# Designing a minibinder along the edge of a strand

The surface we are looking at today is an exposed strand, with neighboring loops and a short stretch of helix, on an invasion associated locus B family protein from an unclassified Devosia. A 79-residue minibinder covered this patch. Keep in mind that every structure and binding effect here was computed, and none was measured.

The target: MLGGLLLLALVTGPVSAQDAPVAAEPLQIGPANDSPQPWAINCSNEVGRDTIVCTMTQALVARDSNQRIIAATIYRPSPDAAALLRINLPHGILLQQGVDVSIDAGAPTRVPITIADQNGSYATLELTADLLVALQGGGLVTFGVKAANGEAVGFQLSLKGFTSAFAKL

The starting binder: MNEPVRRLLRELAERGYRAALSEYPEDGRAALAIEGDPRLVALFFLTDGRSDEDAVAERFLRNLDRYKDSDFVEFLLAE

The binder's first strand paired with the target's, its Ala19, Leu21 and Glu23 making backbone hydrogen bonds to target Asn45, Cys43 and Ile41, respectively. Its first helix lay alongside, reaching target Asp50, Ile52 and Cys54. Each candidate was made by swapping binder residues in the best design so far, which I'll call the baseline.

## 1. R6W and L12Q

This pair of swaps in the first helix, R6W and L12Q, was predicted to bind far worse. Binder Arg6 had rested against target Cys54, while Leu12 only grazed target Asn45. Afterwards, the binder could not be placed reliably. Perhaps tryptophan was too bulky, or polar glutamine disturbed the helix's packing.

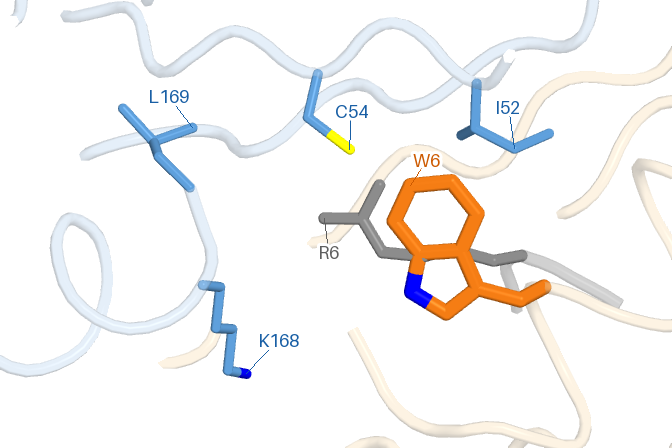
R6W near target Ile52, Cys54, Lys168 and Leu169, with the old side chain gray, the new one orange and target residues blue. Each close-up shows one of several predicted models, with close polar atoms joined by dashes; the text goes by what most predictions agree on, which may be fewer bonds.

## 2. A19L, S22W and Y24L

Combining A19L, S22W and Y24L on the first strand scored far below the baseline. Binder Ala19 and Ser22 had hydrogen-bonded to target Asn45 and Asn42, and Tyr24 had leaned on target Ala40. No trustworthy arrangement of the complex emerged, so crowding by the larger side chains was only a guess.

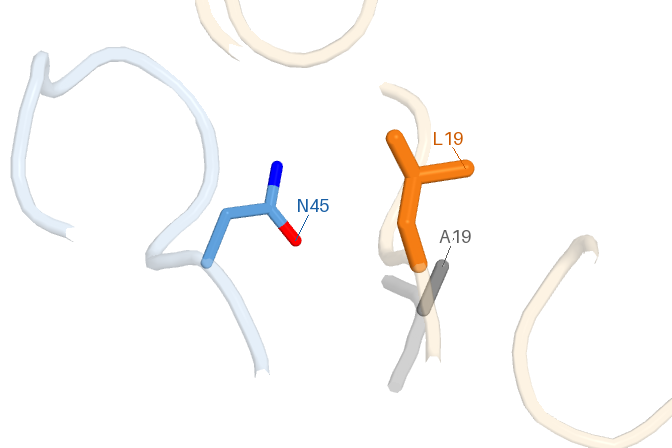
A19L beside target Asn45.

## 3. S22R

On its own, S22R scored level with the baseline and was not kept. Arginine on the first strand preserved serine's hydrogen bond to target Asn42 and laid its long chain against target Ala40 and Asn42. Notice that extra contact brought no clear predicted benefit.

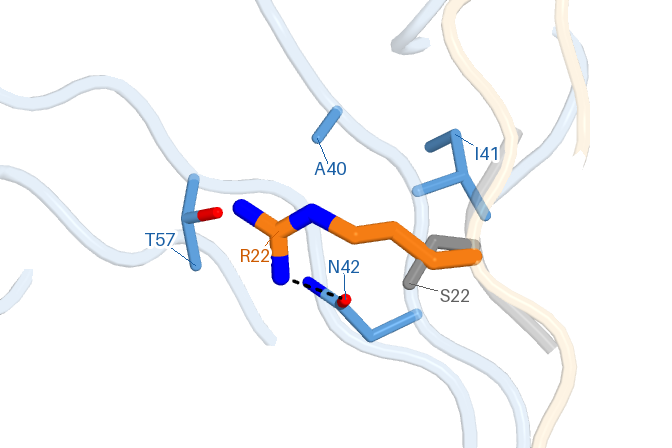
S22R with target Ala40, Ile41, Asn42 and Thr57.

## 4. R6Q, A13G and E23K

Together, R6Q, A13G and E23K were computed to be unfavorable. Binder Glu23 had formed a salt bridge with target Lys168. Lysine kept the strand pairing but put two positive charges close together, a plausible penalty. In the first helix, Gln6 touched target Ile52 instead of Cys54, and Gly13 largely lost alanine's contact with target Asn45, so the blame could have been shared.

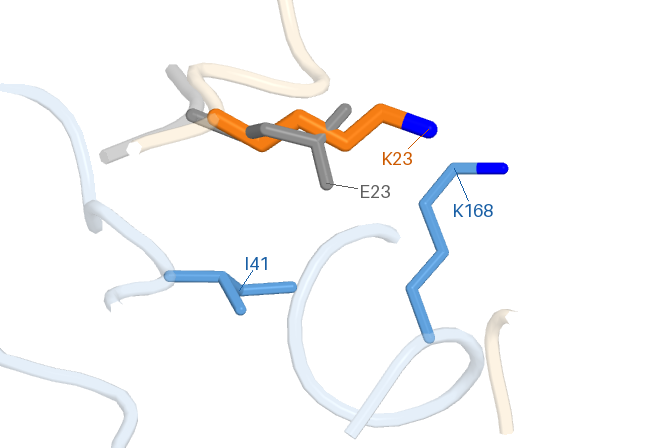
E23K with target Ile41 and Lys168.

## 5. A20S

The single swap A20S left predicted binding about unchanged. Alanine and serine at this strand position both sat against target Ser44, and the hydroxyl gained no hydrogen bond to the target. Binder Leu9 lost its own contact with that serine. The starting design remained the baseline.

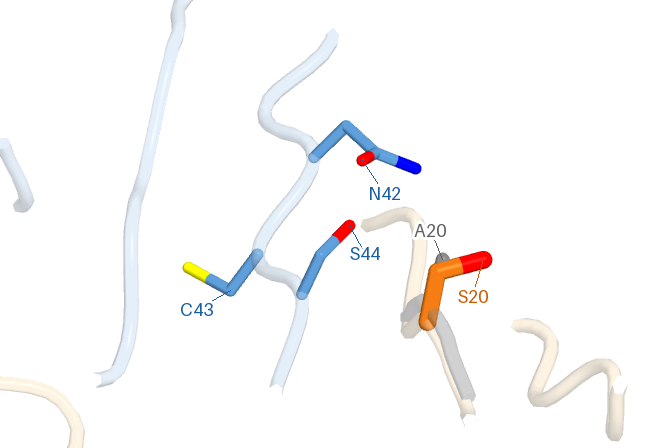
A20S alongside target Asn42, Cys43 and Ser44.

## 6. R6Q, L9G and E23N

The candidate with R6Q, L9G and E23N underperformed in silico. Binder Leu9 had nestled among target Cys43, Ser44 and Ile52, a space glycine could not fill. Binder Asn23 still paired with target Ile41 but gave up the salt bridge. Although Gln6 hydrogen-bonded to the backbone of target Ile52, the binder shifted and shed contacts with target Ser44 and Asn45. Lost hydrophobic packing and lost charge attraction may both have mattered.

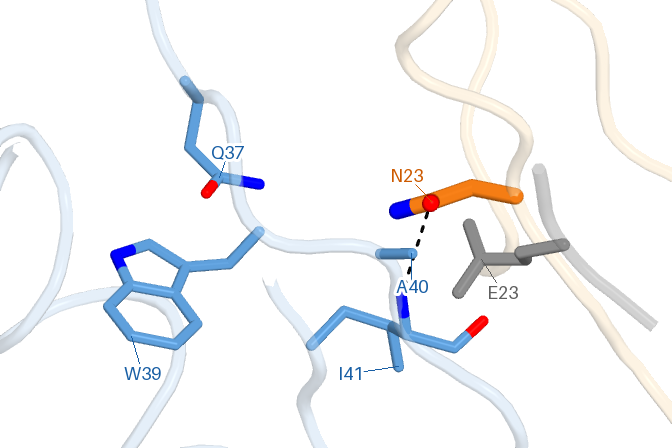
E23N, with the old binder overlaid on the new pose, near target Gln37, Trp39, Ala40 and Ile41.

## 7. A33M

A33M was predicted to bind better and entered the baseline. This position on the second strand had no lasting contact with the target before or after, although binder Arg6 gained a hydrogen bond to the backbone of target Ile52. Methionine may have acted indirectly, by adjusting the binder's internal packing.

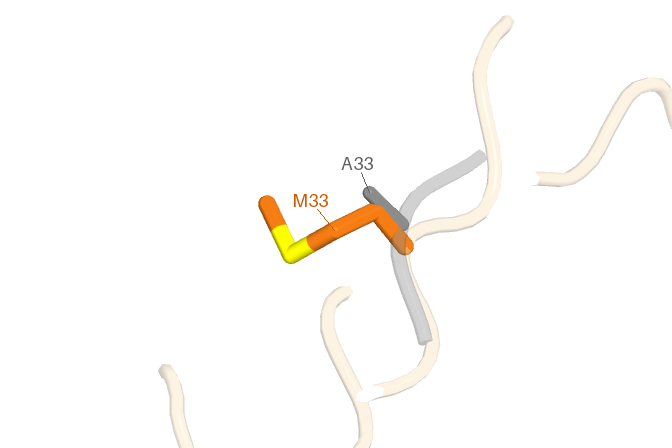
A33M, with no target residue close enough to show.

## 8. S22R and Y67F

Pairing S22R with Y67F scored below the new baseline. Binder Arg22 again lay against target Ala40 and Asn42, while position 67 in the second helix stayed off the interface. Since S22R alone had been neutral, suspicion fell on the missing tyrosine hydroxyl, though that earlier comparison lacked Met33.

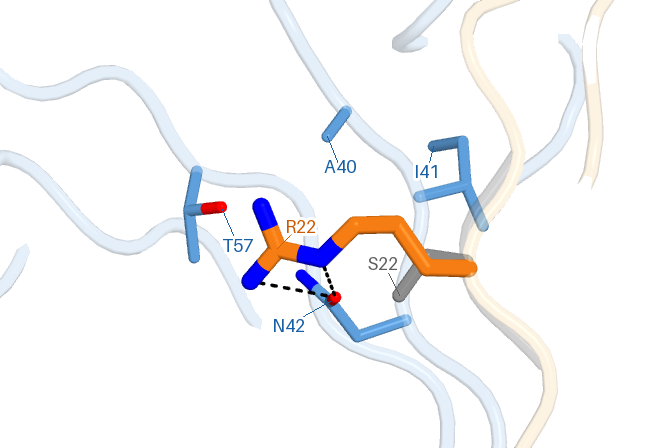
S22R beside target Ala40, Ile41, Asn42 and Thr57.

## 9. A31R, L46D and A78E

The swaps A31R, L46D and A78E were predicted to destabilize the complex. None of these positions steadily touched the target, yet binder Pro25 moved from target Ile41 and Ala165 to Pro38 and Trp39, and binder Glu26 stopped resting on target Lys160. Charges replacing nonpolar residues in two strands and a loop may have distorted the fold.

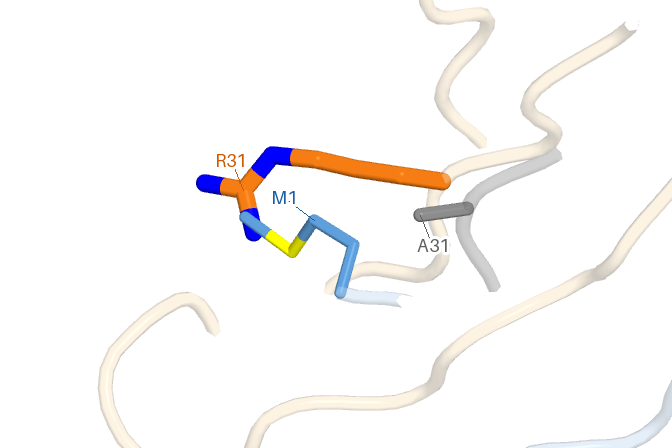
A31R with target Met1.

## 10. S22R and I34V

With I34V as its partner, S22R outperformed the baseline in silico, and both swaps were kept. Binder Arg22 made its familiar contacts with target Ala40 and Asn42, while the smaller Val34 on the second strand stayed outside the interface. Binder Pro25 reached target Ser164, but binder Val5 and Arg6 let go of target Cys43 and Ile52. These mixed changes did not explain the gain, and I34V was never tested alone.

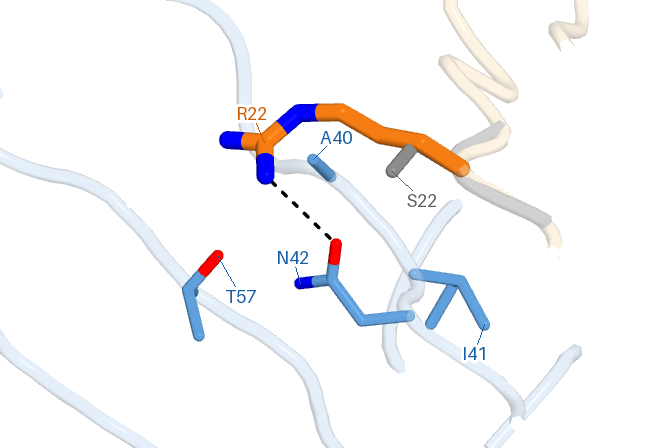
S22R near target Ala40, Ile41, Asn42 and Thr57.

## 11. R22S, L32F and D54E

Applying R22S, L32F and D54E gave a candidate predicted to bind worse. The restored serine kept the hydrogen bond to target Asn42 but lost arginine's broader packing. Binder positions 32 and 54, in the second strand and second helix, had no steady hold on the target either way. Losing arginine may have hurt, but so might a bulkier phenylalanine within the fold.

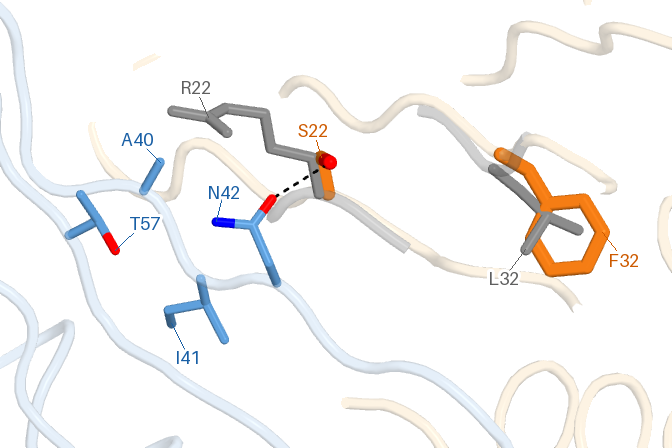
R22S and L32F, with target Ala40, Ile41, Asn42 and Thr57.

## 12. A31R

By itself, A31R scored far below the baseline. Neither residue at this second-strand position engaged the target consistently, and the only contact lost was between binder Arg10 and target Asp50, which hardly explained the drop. Both candidates carrying A31R had underperformed, suggesting that the fold poorly tolerated a long, charged side chain here.

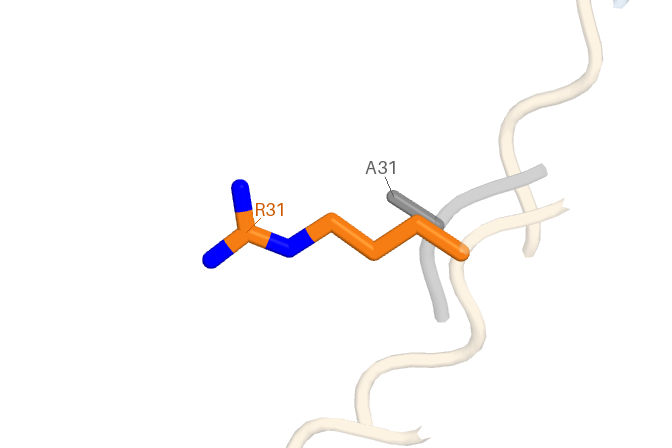
A31R, with no target residue within drawing range.

## 13. A57F, D69G and F75V

A57F, D69G and F75V were jointly predicted to stabilize the complex, and all were carried forward. These positions, in the second helix and a later loop, made no persistent target contact. At the binder's other end, however, Met1 and Asn2 gained backbone hydrogen bonds to target Ala167 and Lys168, with Asn2 also resting against that lysine. The fold may have resettled, though no single swap could be credited.

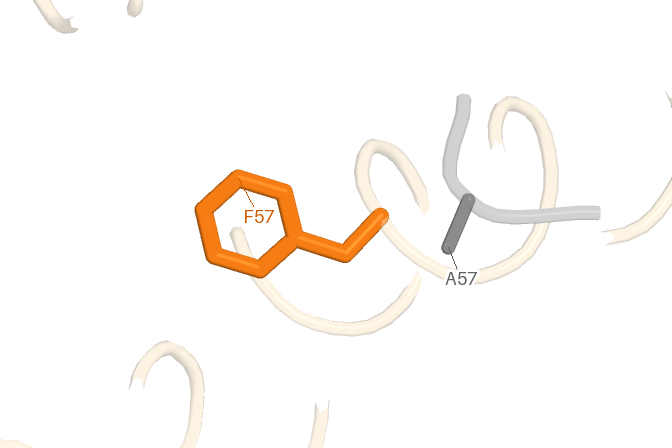
A57F, with no target residue near enough to draw.

## 14. R6I, R10H and R22Y

The combination of R6I, R10H and R22Y was computed to be unfavorable. Binder Ile6 still touched target Ile52 but could not donate arginine's side-chain hydrogen bond. Binder His10 stayed against target Asp50 and added Ile52. On the strand, Tyr22 lay against target Asn42 without hydrogen-bonding and lost target Ala40. Flexible, charged hydrogen-bond donors may have suited this surface better.

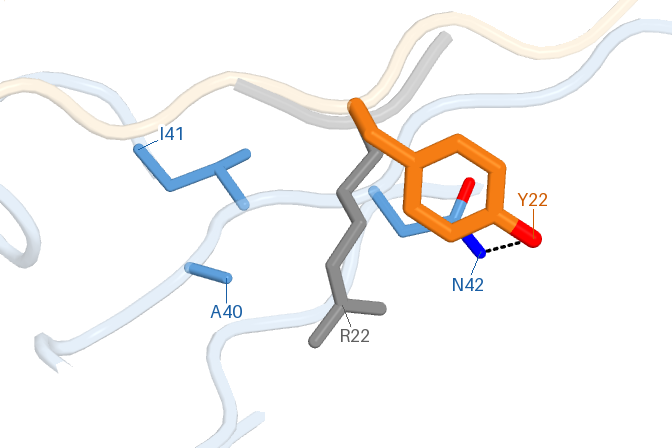
R22Y with target Ala40, Ile41 and Asn42.

## 15. N2H, R18K and Y24F

The candidate bearing N2H, R18K and Y24F underperformed in silico. Binder His2 still touched target Lys168, but both backbone hydrogen bonds at the binder's N-terminus disappeared. Binder Phe24 lost tyrosine's contacts with target Pro38 and Ala40, while loop position 18 merely brushed the target either way. A new hydrogen bond from binder Arg6 to the backbone of target Lys168 apparently did not compensate.

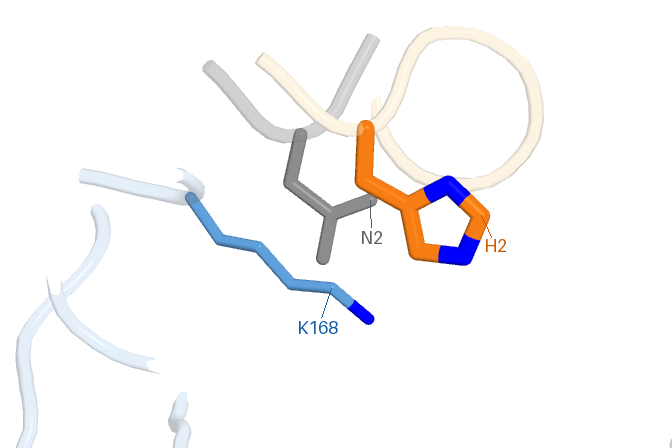
N2H beside target Lys168.

## What this target wanted

The best design was candidate 13, carrying S22R, A33M, I34V, A57F, D69G and F75V. It was predicted to bind far better than the start, with a confidently modelled interface.

Its sequence: MNEPVRRLLRELAERGYRAALREYPEDGRAALMVEGDPRLVALFFLTDGRSDEDAVFERFLRNLDRYKGSDFVEVLLAE

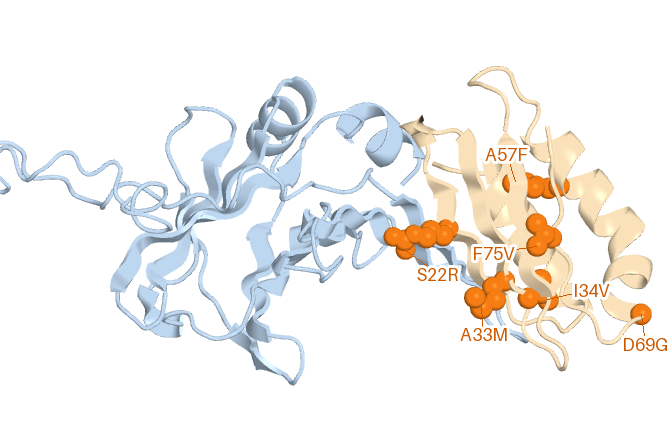
The final complex, with the target pale blue, the binder pale orange and side chains that differ from the start as orange spheres.

So what should you take home? The predictions favored a binder strand paired through positions 19, 21 and 23 with target Asn45, Cys43 and Ile41. Around it, they favored hydrophobic Leu9 against target Cys43 and Ile52, long hydrogen-bond donors at 6 and 22, and tyrosine at 24. Target Lys168 was met by the binder's acidic Glu23 and Glu53, both in salt bridges, and by the backbone of its Asn2.

Most of these preferences were inferred from grouped swaps, so hold them loosely. Every retained swap except S22R lay off the interface, which suggested that the supporting fold mattered too. The predictions argued against arginine at binder position 31 and, less certainly, against positive charge at 23, glycine at 9 or 13, and bulky aromatics at 6 or 22.